Interviewer: The target is the 5'-phosphoribosyl-monophospho-decaprenol phosphatase of Actinomycetes.

Target sequence: MDVETRLLIILQRATGRPLGLASARGLSHAGEHAGAWLSVAALGAVADRERREDWVRAWVAVLVSHAASVVVKRLVRRVRPRHDAVTVHVQTPSRWSFPSSHAASTTTAAVVLAPLVGRWAFALPAMMAWSRMVLGVHYLTDVLSGAALGVTIGAASERCRTALQR

Starting binder sequence: SELKEEIKEKIKELKKYGKYLFLAKEFLKLVDEIEKAFESGDKEELKKAVEKLQDFIDYHQLPGFYKANGIVENILKKLD

A model of the two together, with the target as the first chain:
């Protein structure tokens, strides 16, 4: 049994009780196709005229992050965790686990939305990573690679935002 | 048989949910191929048709495909 599978077993045993699973499912649902993050950015663009362009850039960055993760999944085609001791608690839109789309879009959202909604946004990537692993659908390297992709896209977007404001 | 009846019900579910999916026309075309393969009685033809739908789902990964993916995986498990 490899180290990544052992980690999933430990996480499910430690935090996979009814309240933990309910929390993980709620977080996972919010991150489906980046839905919650895209919605927040869209609402900000409507409600905050003063910073509308920043909200639109955030929306675009999150969408790009999600799309990029889907493209990489098609190339890598890593199968999701399968082991008798790992329970799968949610449905997924495909077999492909690498990289985690939830981790990528959530990390991008944290980077691009933090200037708009506050630094608390940086807690979301860790919470999402936990959610996807405890639900049995991603390995640690899936969520870490997703976060790396998300930071890259988020950082590029932030450079464009600050350059254009000049 | 009990297995055949289970697969028949899964095909019905795919048709029911497929109407409301993104790319419904293409999705339902593939479900029609699965149904024809099922009616033929050829297990390998059925497996190939279901795998074709699985490849479509994996390629597009669209909203609404979560349940369809679960059904497809269940059918393939029953055919092994």

Designer: Every structure and binding outcome here is a computer prediction, not a measurement.

Interviewer: Does Y59E+Q61M improve complementarity with the target?

Designer: No, predicted binding worsens. In the starting design, our template, Tyr59 on the third helix lies against the target's Arg74 and hydrogen-bonds to it through its own backbone. Gln61, in the following loop, rests on the target's Ser94. The mutant has no reliable pose, so either edit could be responsible.

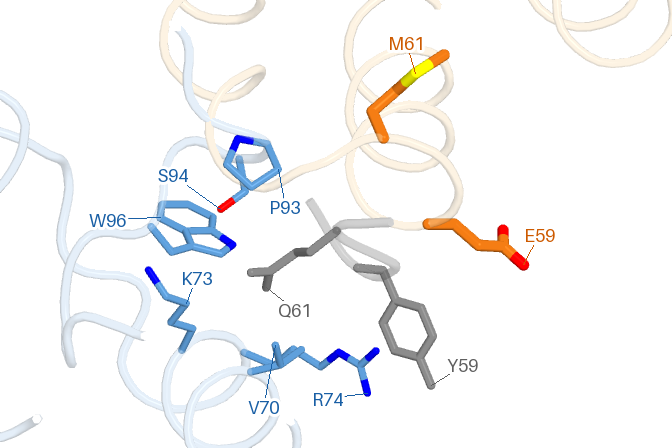
Y59E+Q61M laid onto the template's pose near the target's Arg74 and Ser94, with old side chains gray, new ones orange and target residues blue. Throughout, dashed lines are the polar contacts of just the one model drawn; some don't hold up in repeat predictions, and the text doesn't count them.

Interviewer: Does D58E+Y66T weaken the interaction?

Designer: Yes, the prediction is weaker, with no settled pose. The binder's Asp58 makes a salt bridge and a hydrogen bond with the target's Arg95, while Tyr66, on the fourth helix, covers the target's Glu32, His33 and Gln91 through Pro93. One edit lengthens an acid and the other removes a ring; their effects can't be separated.

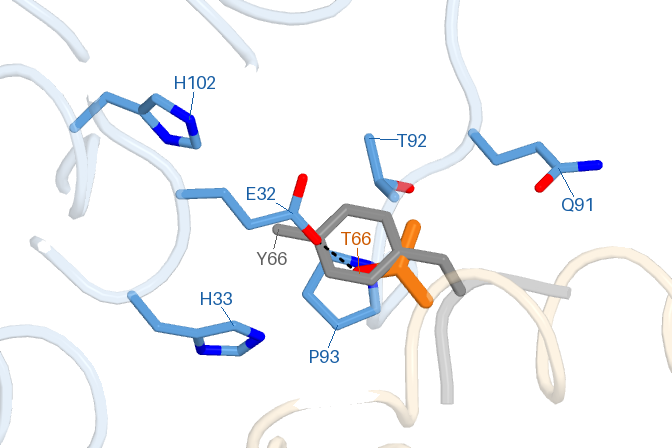
Y66T beside the target's Glu32, His33, Gln91, Thr92 and Pro93.

Interviewer: Assess whether Y66W damages binding.

Designer: It does; modelled binding suffers and the placement becomes uncertain. Tryptophan keeps an aromatic face, but its double ring may be too bulky for the space between the target's His33 and Pro93.

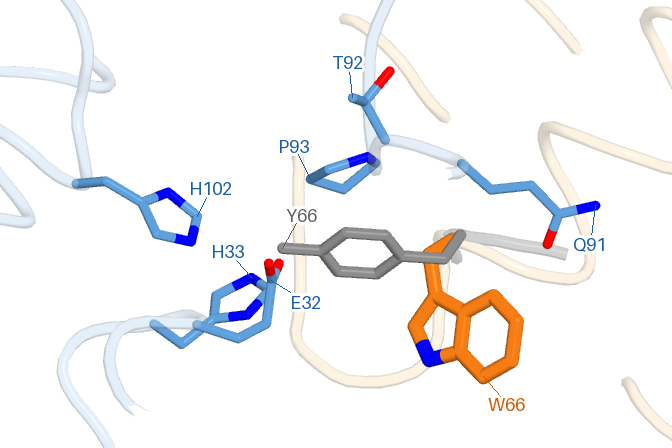
Y66W near the target's His33, Gln91, Thr92 and Pro93.

Interviewer: With L62H, does the binder become less sticky?

Designer: Yes, it is predicted to be less sticky, and it docks unconvincingly. The binder's Leu62 only grazes the target's His33 and Pro93, which hardly explains the loss. Perhaps leucine supports the shape of its own loop.

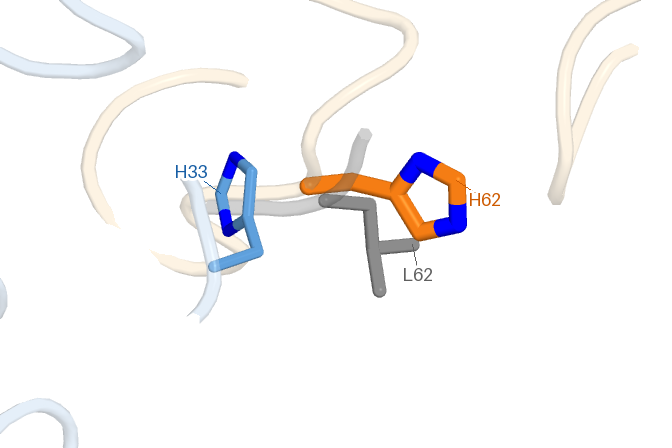
L62H next to the target's His33.

Interviewer: Is this binder improved by K67I?

Designer: It appears not; computed binding worsens, without a dependable pose. Lys67, on the binder's fourth helix, just brushes the target's Gln91. Isoleucine replaces a flexible, charged side chain with a branched, oily one, but so faint a contact leaves the cause unclear.

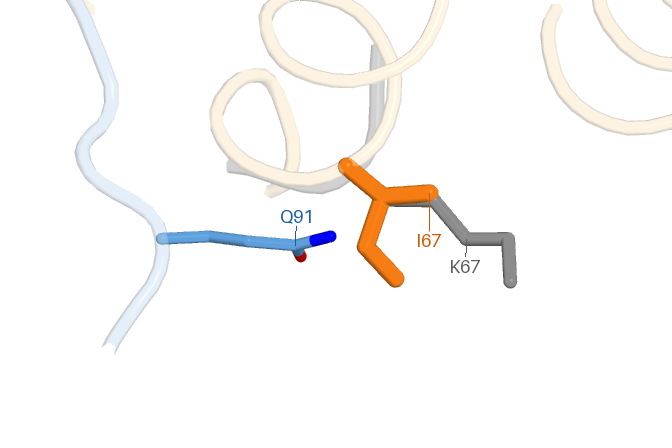
K67I next to the target's Gln91.

Interviewer: Does D58E+P63L strengthen the binder's hold?

Designer: No, the predicted hold is weaker and the pose uncertain. Besides pairing with the target's Arg95, Asp58 fits against its Ser94 and Trp96, and the binder's loop residue Pro63 leans on the target's His33. Both mutants carrying D58E lose ground, suggesting that the acid's length matters, though each has a second edit.

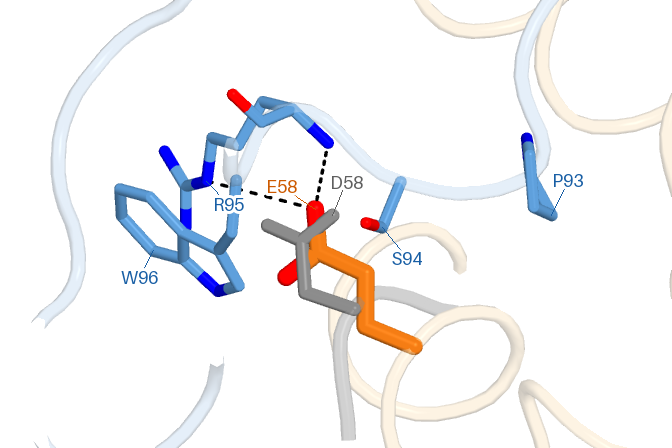
D58E beside the target's Pro93, Ser94, Arg95 and Trp96.

Interviewer: Does P63T give a better fit to the target?

Designer: No, modelled binding worsens, and no clear pose emerges. This time the proline changes alone. Its rigid ring probably both shapes the binder's loop and offers a nonpolar surface to the target's His33, roles that threonine would fill less well.

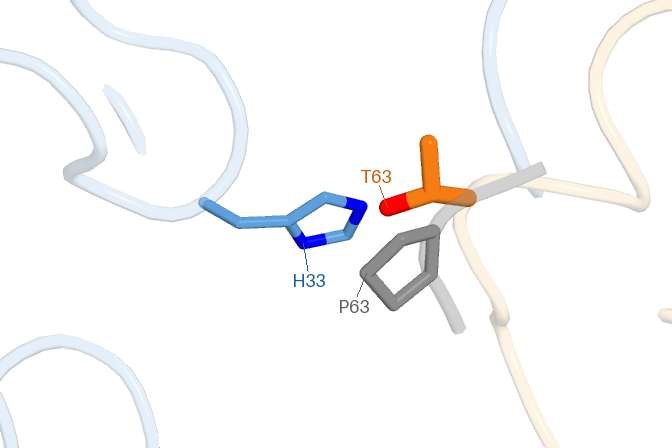
P63T next to the target's His33.

Interviewer: Does Q54E+I57V loosen the interaction?

Designer: Yes, it is expected to loosen. On the binder's third helix, Gln54 rests against the target's Arg95 and Ile57 skims its Pro93. An acid near arginine sounds attractive, but the binder's Asp55 and Asp58 already pair with it. Without a trustworthy pose, I can't tell whether the extra charge or the smaller valine is responsible.

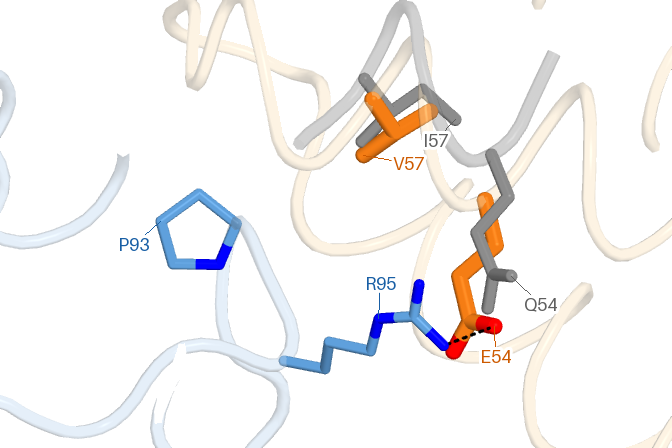
Q54E+I57V near the target's Pro93 and Arg95.

Interviewer: Assess whether K67N+E73D harms binding.

Designer: It doesn't seem to; predicted binding is about the same, though the mutant's pose is unreliable. Both edits shorten fourth-helix residues at the fringe, where Lys67 brushes the target's Gln91 and Glu73 its Arg95. With no gain, the starting design remains the template.

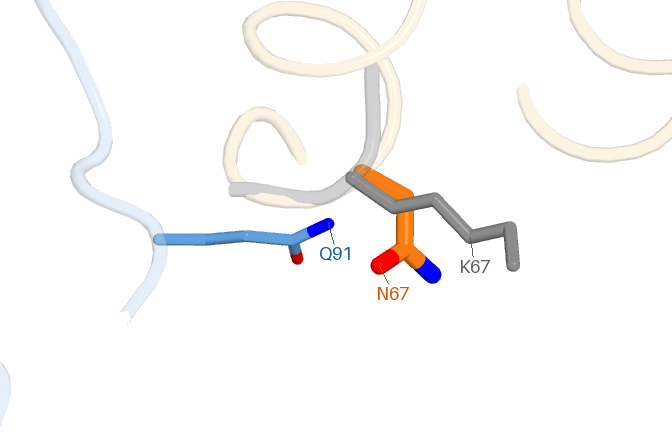
K67N next to the target's Gln91.

Interviewer: Does H60A+L62G make the binder less sticky?

Designer: Yes, less sticky in the prediction, with no firm placement. The binder's His60 has only a glancing contact with the target's Arg74, as Leu62 has with its His33 and Pro93. Little direct contact is at stake, so I suspect that stripping these side chains loosens the end of the third helix and the loop.

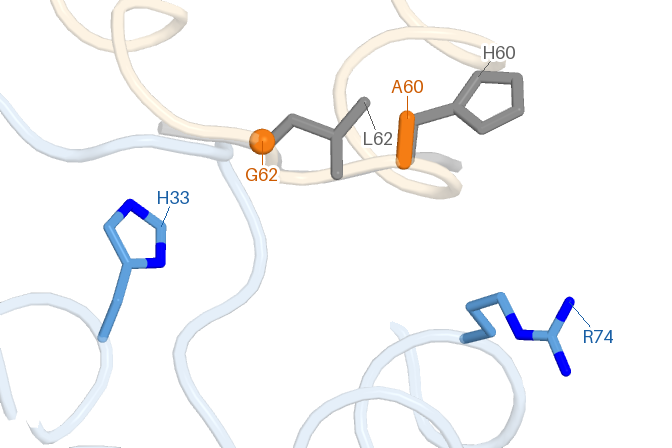
H60A+L62G near the target's His33 and Arg74.

Interviewer: Does Q54M improve the binder?

Designer: It appears not; computed binding worsens and the pose is doubtful. Methionine is similar in size to glutamine but lacks its amide. A neutral, polar side chain may suit the target's Arg95 best, which would also fit the earlier mutant containing Q54E.

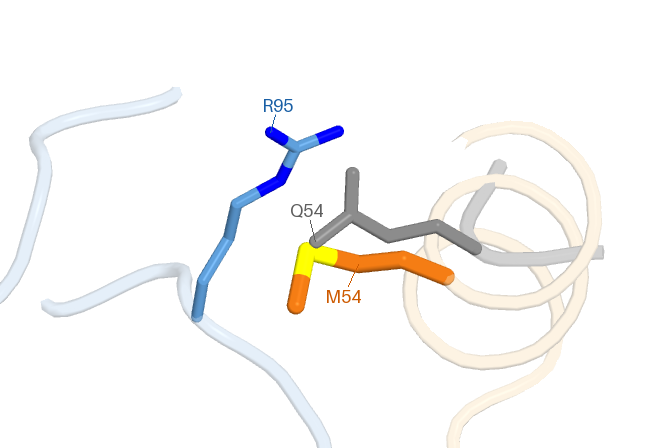
Q54M next to the target's Arg95.

Interviewer: Does G70S+E73S strengthen the hold on the target?

Designer: Yes, it strengthens predicted binding, and this mutant becomes the template. Gly70, on the binder's fourth helix, has no lasting contact, whereas Ser70 reaches the target's Gln91. Ser73 gives up glutamate's faint touch on the target's Arg95. The new contact is the likelier source of the gain, but this pair alone can't establish that.

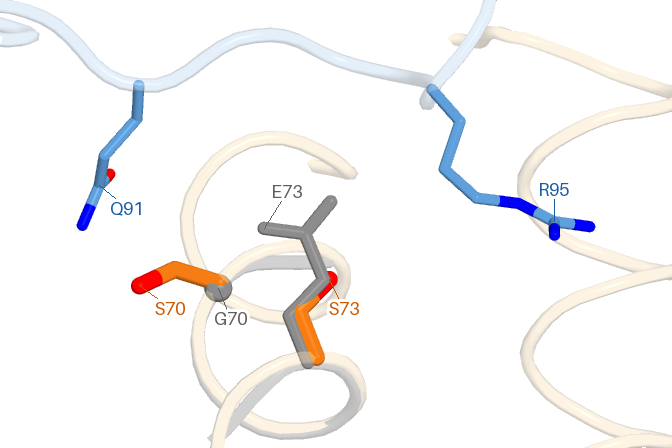
G70S+E73S near the target's Gln91 and Arg95.

Interviewer: Does I57M+Q61Y improve complementarity?

Designer: Yes, modelled binding improves, and both edits join the template. Met57 skims the target's Pro93 just as isoleucine does. Gln61 touches the target's Val70 and Ser94 in the outgoing template, with a backbone hydrogen bond to its His33. Tyr61 keeps those and also presses against the target's His33, His66, Lys73 and Pro93.

Nearby, the binder's Phe65 now meets the target's Pro93, and Tyr66 gains a hydrogen bond to its His33. I infer that the broad ring of Tyr61 fills space that glutamine leaves open, though Met57 may contribute.

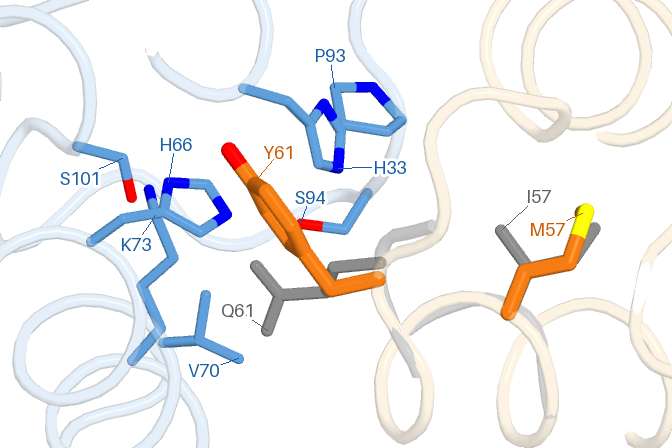
I57M+Q61Y among the target's His33, His66, Val70, Lys73, Pro93 and Ser94.

Interviewer: Does L62F+K67G weaken the interaction?

Designer: Yes, the predicted interaction is far weaker, with no credible pose. The binder's Leu62 and Lys67 still only graze the target, so lost contacts explain little. Phenylalanine might crowd the loop, and glycine might destabilize the fourth helix.

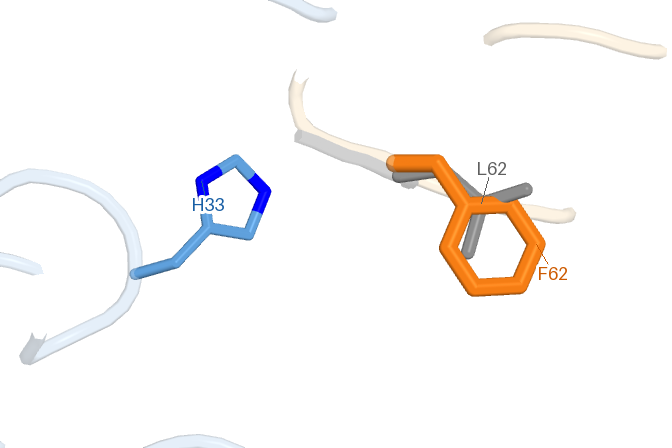
L62F next to the target's His33.

Interviewer: Assess whether Y59D+K67N damages binding.

Designer: It does; computed binding suffers badly and the docking is uncertain. K67N appears in an earlier neutral mutant, so suspicion falls on Y59D. Both mutants with an acid at this position lose, suggesting that the target's Arg74 favors a ring to lie against over an opposite charge. Neither tests that alone.

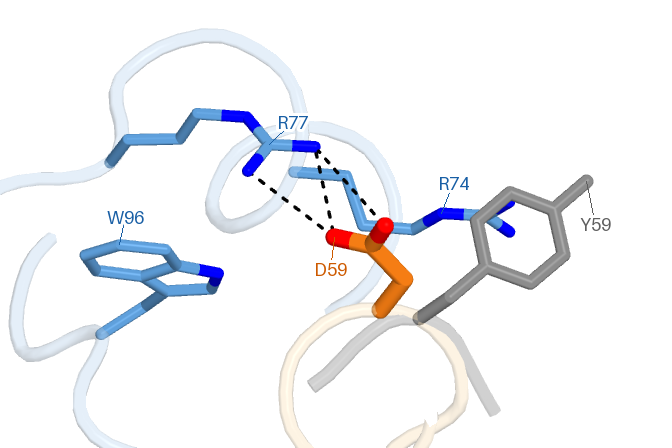
Y59D near the target's Arg74, Arg77 and Trp96.

Interviewer: With S73E, is the binder less sticky?

Designer: No, it is predicted to be about equally sticky, so the template keeps Ser73. Restoring glutamate brings back the faint touch on the target's Arg95, to no evident benefit. That points to G70S as the useful half of the earlier pair.

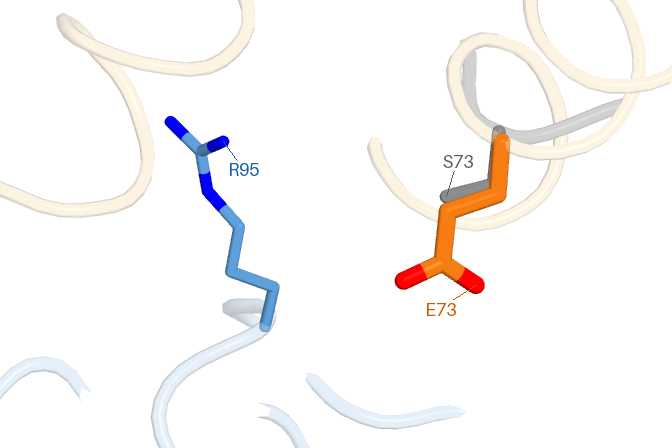
S73E next to the target's Arg95.

Interviewer: Is the binder improved by Y66S?

Designer: It appears so; predicted binding improves, and Ser66 enters the template. Serine keeps the contacts with the target's Gln91 and Thr92 but gives up those with its Glu32, His33 and Pro93, including the hydrogen bond. Meanwhile, the binder's Tyr61 gains contact with the target's Ser101.

Removing one ring may let the other settle in better. That fits the loss with bulkier tryptophan. The threonine mutant also loses despite its smaller side chain, but it carries D58E and lacks Tyr61.

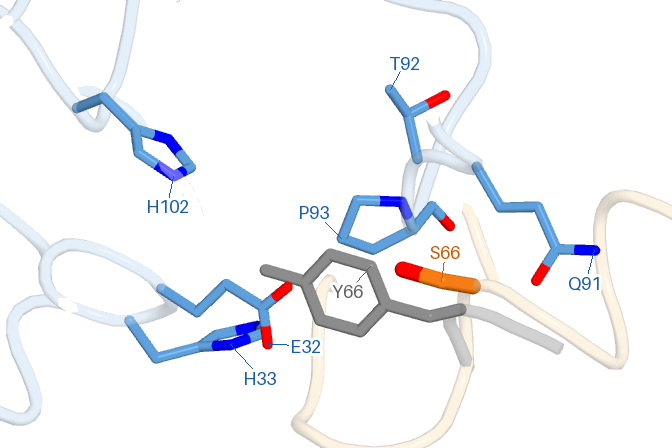
Y66S near the target's Glu32, His33, Gln91, Thr92 and Pro93.

Interviewer: Does Y61E+P63L strengthen the binder's hold?

Designer: No, modelled binding is much weaker, with no convincing pose. Glutamate could in principle pair with the target's Lys73, but it lacks the ring that spans the target's His33, His66, Val70 and Pro93. Leucine also removes the binder's loop proline from beside His33, so both edits may cost something.

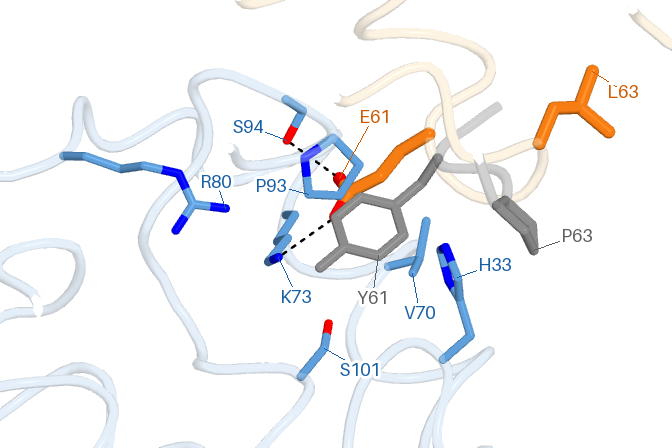
Y61E+P63L near the target's His33, Val70, Lys73, Pro93, Ser94 and Ser101.

Interviewer: Which design comes out best overall?

Designer: The template carrying I57M+Q61Y+Y66S+G70S+E73S. It is predicted to bind far better than the starting design, and its interface is modelled with confidence.

Final binder sequence: SELKEEIKEKIKELKKYGKYLFLAKEFLKLVDEIEKAFESGDKEELKKAVEKLQDFMDYHYLPGFSKANSIVSNILKKLD

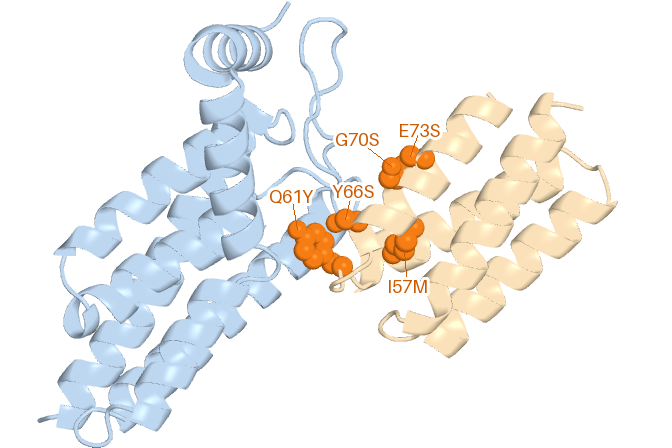
The final complex, with the target pale blue, the binder pale orange and side chains that differ from the start as orange spheres.

Interviewer: What does this target want from a binder?

Designer: The predictions favor a binder that grips the target's loop from Gln91 to Trp96 and reaches across to its His33 and the helix bearing Val70 and Arg74. On the binder's third helix, that means aspartates at 55 and 58 for salt bridges to the target's Arg95, a neutral Gln54 hydrogen-bonding to the same arginine, and Tyr59 against the target's Arg74.

In the binder's loop, they favor a broad aromatic residue at 61, with Leu62 and Pro63 retained. On the fourth helix, Phe65 meets the target's Pro93 and Asn69 hydrogen-bonds to the backbone of its Thr92. Small polar residues suit binder positions 66 and 70, at least alongside Tyr61, with Ser70 hydrogen-bonding to the target's Gln91. Binder position 73 takes serine or glutamate about equally well.

The predictions disfavor tryptophan at binder position 66, methionine at 54, isoleucine at 67 and the tested replacements at 62 and 63. More tentatively, since these come only in paired edits, they argue against lengthening Asp58 or placing acids at 54, 59 or 61 just because a positive target residue is near.